# A helical minibinder for the glycine cleavage system H protein

A lone arginine stands among the aspartates and glutamates on one face of the glycine cleavage system H protein from Actinomycetes. It sits on a strand, with acidic loops and a short stretch of helix nearby, and this surface is the site for an 80-residue minibinder.

Target sequence: MIPEELRYTDEHAWVATKTDVLVRVGVTEYAQQQYGEVAAVRLPEVGDRVEVGAAVGEVDADDTADLYAPVSGEVVAVNDAVAEQADLLNSDPYGEGWLYEVEVDDPDALEALLDADAYQSITAA

Starting binder sequence: MSEEEKRKRILEIIEKDEKKINKSYNRIVKEIIEAYEKAKKGGEENNKMVAKLLRAIYWDLIYLKKIIDAFFRKIKEVLQ

Predicted starting complex, target first:
Amino acid sequence: MIPEELRYTDEHAWVATKTDVLVRVGVTEYAQQQYGEVAAVRLPEVGDRVEVGAAVGEVDADDTADLYAPVSGEVVAVNDAVAEQADLLNSDPYGEGWLYEVEVDDPDALEALLDADAYQSITAA
Amino acid sequence: MSEEEKRKRILEIIEKDEKKINKSYNRIVKEIIEAYEKAKKGGEENNKMVAKLLRAIYWDLIYLKKIIDAFFRKIKEVLQ
């Protein structure tokens, strides 16, 4: 499932726009399936600066996988529930399995993200 | 699964998860050292950083515990 209203990266992050400058970030269903059952999630901290493409967290499953920031900005919220219970990410990656929120440095950077059709093409290959 | 196949799988899990555990442990040690150094310096900015590092340590300990629990679960599943 690839929600039409979200934006995506080729590193399998999804981005939901909450306001002009506030976005919510998670991992796609495709990424969760590639990881397998996630046992633990390591999130950034509120107040952290993140740079687009940099590793900002991890998931632990069969292997450890880095979580890459889809945009540059400041982390303003984190989902403690998913850090406490990774099953939320396994069962609901687009909803309760969200990871963190960022106040973006440049709202125009969102235009560089993939739409659902472009992301579907990447996962279909 | 033969006994030899079980042994091989257990050794693979041990090797991989030992690296995960050591990496997570080393991260926490580094955070503790940084928090201690900032606490020694003191001042409002350093005290804010100490609080942030303590939160990071708490969550990194939760993460480490889950890696350890998953390690034992995987070993038990192979032995079953």

All structures here are computed, and each verdict rests on a predicted interface score rather than a measured affinity. Every variant makes one substitution in the baseline, meaning the best design so far, and is compared with it.

The binder meets the target with two helices. Helix 1 presents K16, K20, K23 and R27 to the target's acidic run from E58 to D63, with R27 also lying against that lone arginine, R42. Helix 2 lays Y63 across the target's strands and W59 against its helix at D80, A83 and E84.

## The acidic loop and the neighbouring strand

K to E at position 20 scores far below the baseline. On helix 1, the binder's K20 forms a salt bridge with the target's D60, hydrogen bonds to the backbone of A61 and D62, and rests against D63. Glutamate cannot donate those hydrogen bonds and brings negative charge to an already acidic loop. Repulsion is a reasonable inference, although the variant yields no reliable pose in which to check it.

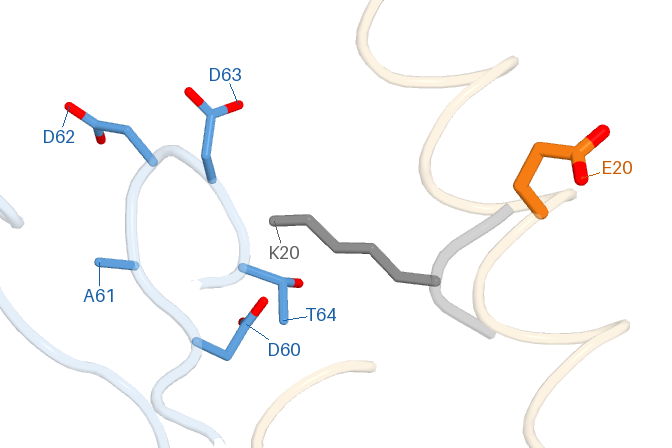
K to E at binder position 20, overlaid on the earlier design's pose near target D60 to T64, with the old side chain in gray, the new one in orange and target residues in blue. Only one of the repeated predictions is pictured each time, with dashes for its possible hydrogen bonds; the text goes by what most predictions agree on, which may be fewer bonds.

A to P at position 70 is predicted to bind much worse. The binder's A70, on helix 2, only grazes the target's A39, so there is little direct contact to lose. Proline, however, lacks the backbone NH that a helix needs and tends to kink it. The variant cannot be placed on the target with confidence, perhaps because the helix carrying much of the interface is distorted.

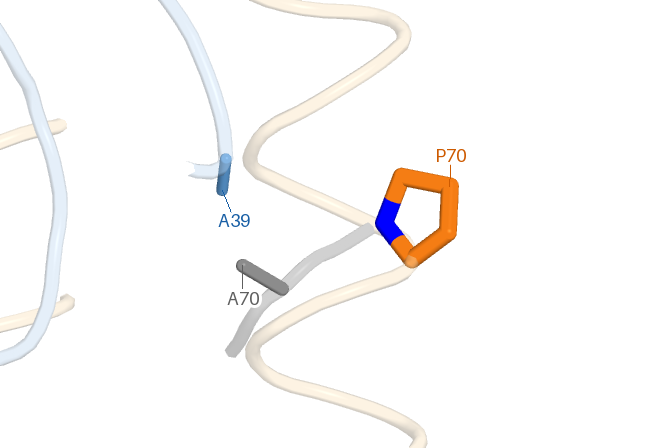
A to P at binder position 70, superimposed on the earlier design's pose beside target A39.

With K to Q at position 20, the design is far inferior by the score. Glutamine can donate hydrogen bonds, but it is shorter than lysine and cannot form the salt bridge with the target's D60. Again no dependable pose emerges. Since a neutral residue also fares badly, repulsion is unlikely to be the whole story at this position: lysine appears to contribute something of its own.

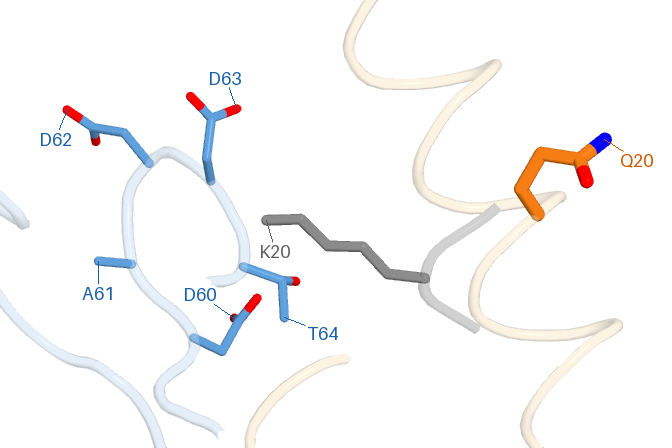
K to Q at binder position 20, overlaid on the earlier design's pose with target D60 to T64.

## The target's helix and the central arginine

K to N at position 66 scores far above the baseline. The binder's K66, on helix 2, lies against the target's A40 and E84 and hydrogen bonds to the backbone of E84. Asparagine keeps the A40 contact and bonds to the backbone of both A83 and E84, though it no longer packs against E84. A short amide seems well matched to the backbone exposed here.

Other contacts shift too. The binder's E31 gains a salt bridge with the target's R42, K16 bonds to the backbone of D62, and K20 settles against D60. Meanwhile the binder's K23 loses its salt bridge with E58, and A56 stops packing against E45. The benefit may therefore reflect a broader reseating of the binder. N66 is carried forward in the new baseline.

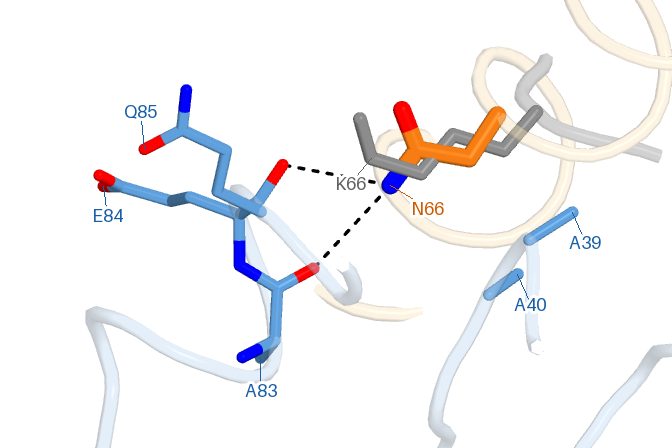
K to N at binder position 66, with target A39, A40, A83, E84 and Q85.

R to W at position 27 drops the score far below this baseline. The binder's R27, on helix 1, forms a salt bridge with the target's E58 while lying against R42. Two arginines so close may look unfavorable, but their flat guanidinium groups can stack when nearby carboxylates offset the charge. Tryptophan only brushes R42 and gives up the E58 bridge, and the bridge from the binder's E31 to R42 disappears too. The substitution seems to undo a small network of charges.

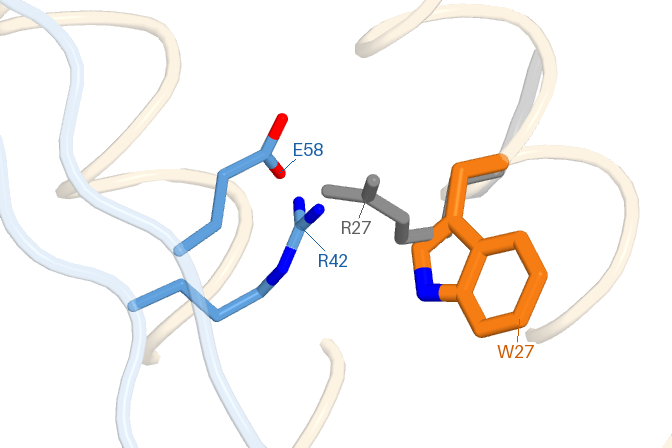
R to W at binder position 27, beside target R42 and E58.

## Along the acidic surface

K to R at position 20 is predicted to bind worse. Arginine preserves the lysine's contacts with the target's D60 and the backbone of A61 and D62, and adds packing and a salt bridge with D63. These contacts do not explain the decline. The loop may prefer lysine's compact charged tip, and a longer set of contacts evidently need not mean a higher score.

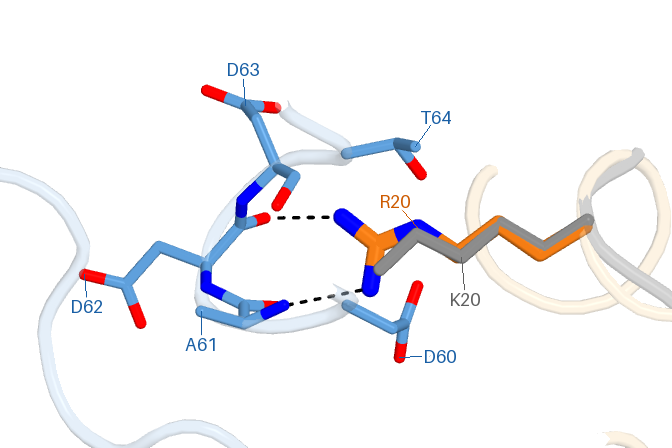
K to R at binder position 20, with the target segment from D60 to T64.

W to M at position 59 scores about level with the baseline. The broad ring of the binder's W59, on helix 2, covers the target's D80, A83 and E84, whereas methionine makes only glancing contact with E45, D80 and A83. Elsewhere, the binder's R55 gains a salt bridge with D80 and I62 comes to rest on E84, which may compensate. The baseline keeps its tryptophan.

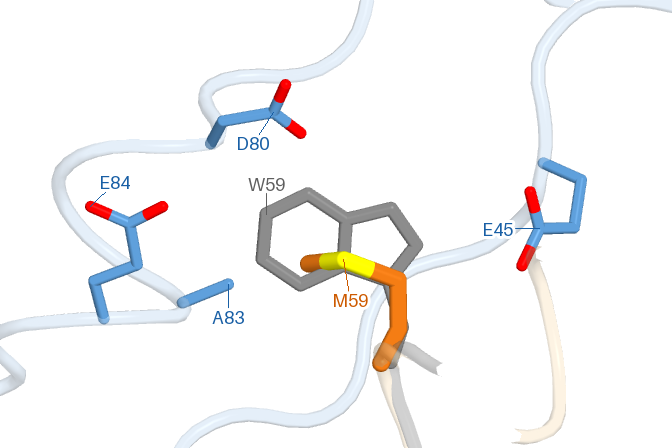
W to M at binder position 59, with target E45, D80, A83 and E84.

I to L at position 67 leaves the score essentially unchanged. Both side chains pack from helix 2 against the target's D60, although the binder's Y63 loses its own contact with that residue in the variant. The two isomers offer similar hydrophobic bulk, and their branching appears to matter little here. I67 stays.

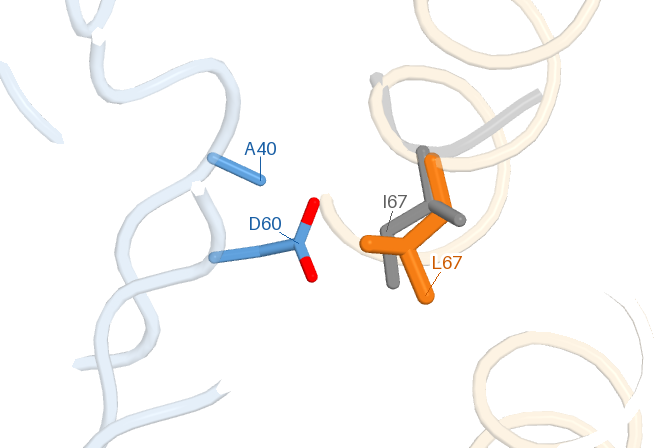
I to L at binder position 67, near target A40 and D60.

K to E at position 16 is markedly inferior by the score. The binder's K16, on helix 1, forms a salt bridge with the target's D63 and a hydrogen bond to the backbone of D62. Glutamate loses both and places its negative charge close to D63. The binder's K23 recovers its bridge to E58, but N66 loses its bond to the backbone of E84. Turning attraction into repulsion at the loop is the likeliest cause.

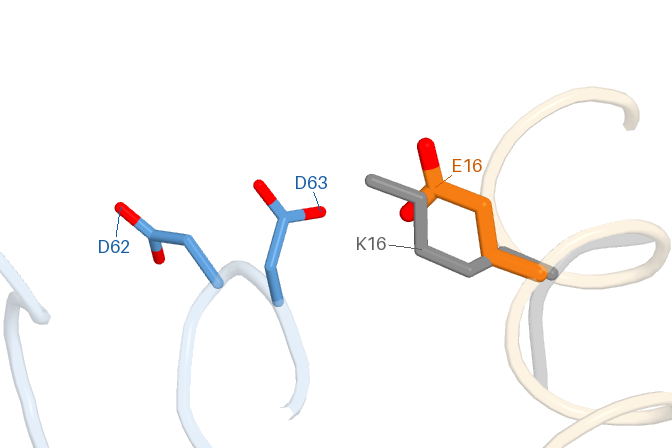
K to E at binder position 16, beside target D62 and D63.

R to Q at position 27 is predicted to bind far worse. Where arginine lies on the target's R42 and pairs with E58, glutamine makes no lasting contact with the target. Removing the like charge beside R42 thus brings no net benefit. Taken with the tryptophan variant, this suggests that arginine's reach and its bridge to E58 outweigh any repulsion.

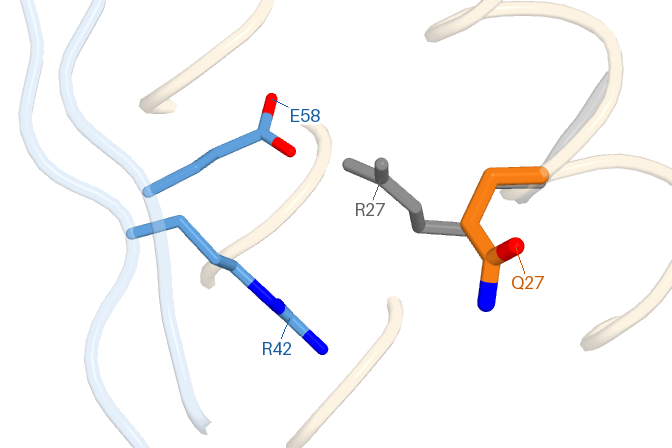
R to Q at binder position 27, with target R42 and E58.

## The contacts of helix 2 and the loops around them

A to R at position 70 scores far below the baseline. In place of alanine's light touch on the target's A39, arginine packs against A39 and A61, hydrogen bonds to the backbone of E37 and forms a salt bridge with D62. This looks attractive, and the contacts leave the outcome unexplained. With proline also faring badly, the cautious inference is that this position suits a small residue that favors a helix.

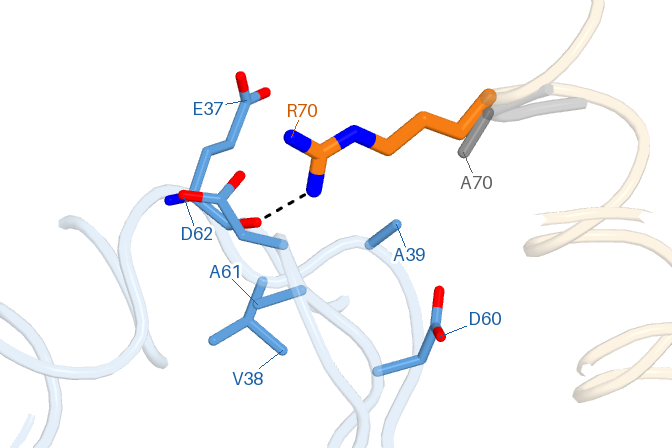
A to R at binder position 70, with target E37, V38, A39, D60, A61 and D62.

N to W at position 66 is predicted to bind much worse. The binder's asparagine fits against the target's A40 while bonding to the backbone of A83 and E84. The variant has no trustworthy pose, so its contacts are unknown, but an indole ring is probably too bulky for that space and cannot reproduce the amide's geometry.

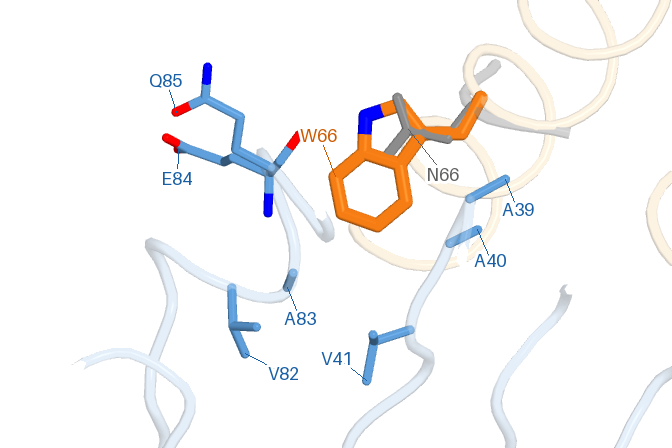
N to W at binder position 66, laid onto the earlier design's pose with target A39 to V41 and V82 to Q85.

A to R at position 56 is superior by the score. Alanine at this spot on helix 2 engages the target's E45 only through a hydrogen bond from the binder's backbone. Arginine keeps that bond, packs along E45, forms a salt bridge with it and hydrogen bonds to the backbone of L43. It also comes close to the target's R42, but the new interactions apparently outweigh the like charge. R56 joins N66 in the baseline.

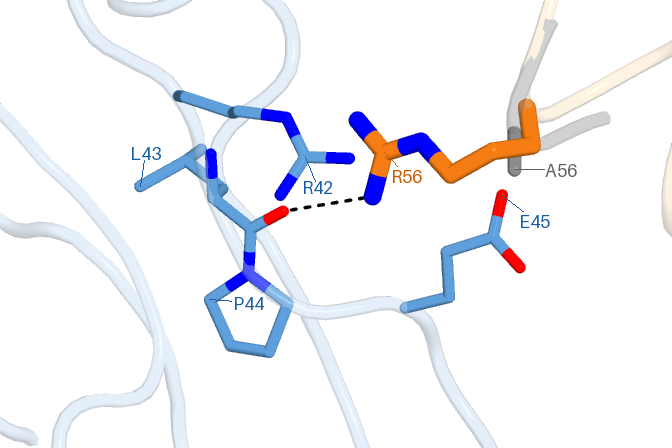
A to R at binder position 56, with target R42, L43, P44 and E45.

K to W at position 20 scores below the updated baseline. Tryptophan gives up the salt bridge with the target's D60 and the bonds to the backbone of A61 and D62, lying instead against E58 and T64. The binder's Y63 also loses its packing on E58 and D60. The ring's new contacts may soften the loss, which would fit a milder decline than glutamine causes, although the baselines differ. No replacement tried here matches lysine.

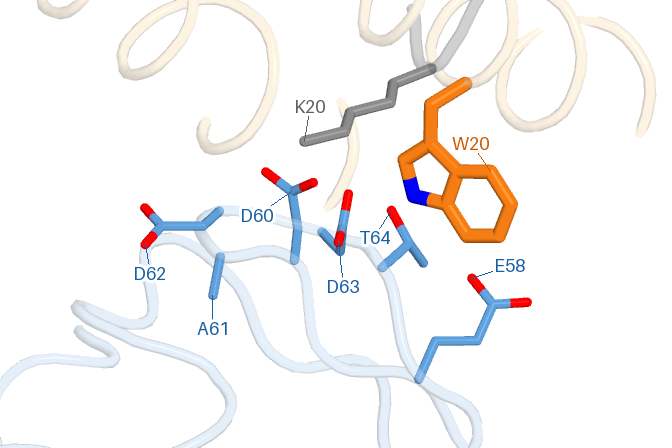
K to W at binder position 20, with target E58 and D60 to T64.

W to M at position 59, now made with R56 present, is far inferior by the score. Methionine again surrenders the ring's packing on the target's D80, A83 and E84, and merely skims D80 and A83. This time the compensating contacts from the binder's R55 and I62 do not appear. The two baselines differ only at position 56, so perhaps R56 limits the adjustment that makes methionine tolerable. A substitution that is neutral in one background can be costly in another.

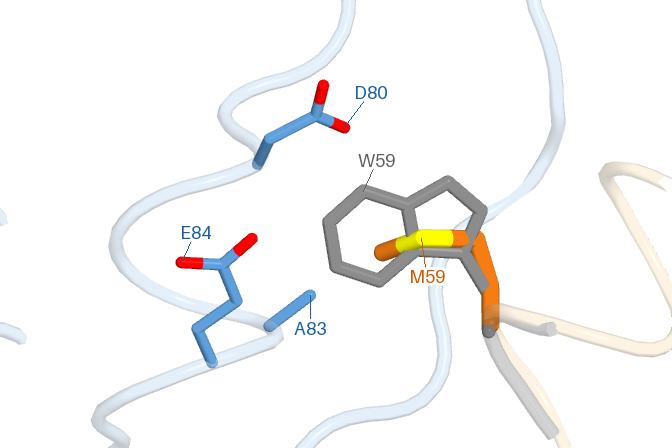
W to M at binder position 59, against target D80, A83 and E84.

N to Y at position 66 falls far below the baseline in score. Tyrosine has a hydroxyl for hydrogen bonding, but at the far end of a rigid ring, and it probably cannot mimic asparagine's close fit to the target's A40 and the backbone of A83 and E84. As with tryptophan, the prediction settles on no convincing pose. Lysine, tryptophan and tyrosine all trail asparagine here, consistent with a preference for a compact polar group.

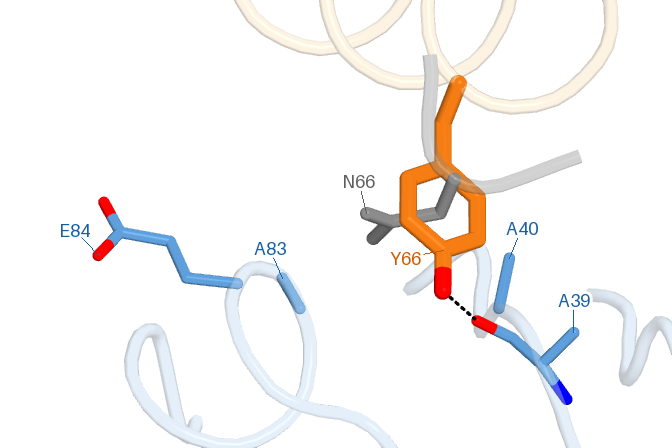
N to Y at binder position 66, overlaid on the earlier design's pose with target A39, A40, A83 and E84.

## The whole interface

The best design overall carries two substitutions, K to N at position 66 and A to R at position 56. It scores far above the starting design, and its interface is predicted with confidence.

Final binder sequence: MSEEEKRKRILEIIEKDEKKINKSYNRIVKEIIEAYEKAKKGGEENNKMVAKLLRRIYWDLIYLKNIIDAFFRKIKEVLQ

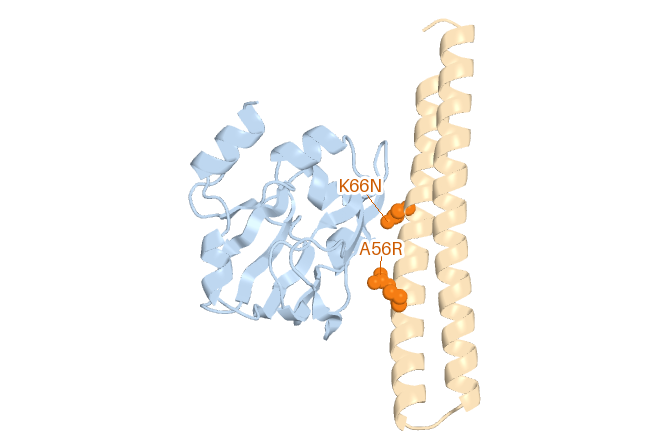
The whole final complex, with the target in pale blue, the binder in pale orange and the side chains that differ from the start as orange spheres.

The predictions favor positive charge placed precisely against this acidic surface. On helix 1, that means lysine at 16 for the target's D63, lysine at 20 for D60 and the adjoining backbone, and arginine at 27 for E58. On helix 2, it means arginine at 56 for E45 and the backbone of L43. The binder's K52 also pairs with the target's D48, and the binder's E31 and D60 answer the target's R42, though no variant tests these residues directly.

Among the uncharged contacts, the predictions favor asparagine at 66 for the backbone of the target's A83 and E84, and tryptophan at 59 over the target's helix, particularly alongside R56. The binder's Y63 spans the central strands and hydrogen bonds to E58, but is likewise untested. Position 67 accepts isoleucine or leucine, and position 70 does best as alanine.

The changes to avoid, by these predictions, are acidic residues facing the D60 to D63 stretch of the target, neutral replacements at binder positions 20 and 27, aromatic rings at 66 and proline at 70. Arginine is no universal remedy on this negative surface either: it raises the score at 56 but lowers it at 20 and 70, even while adding contacts.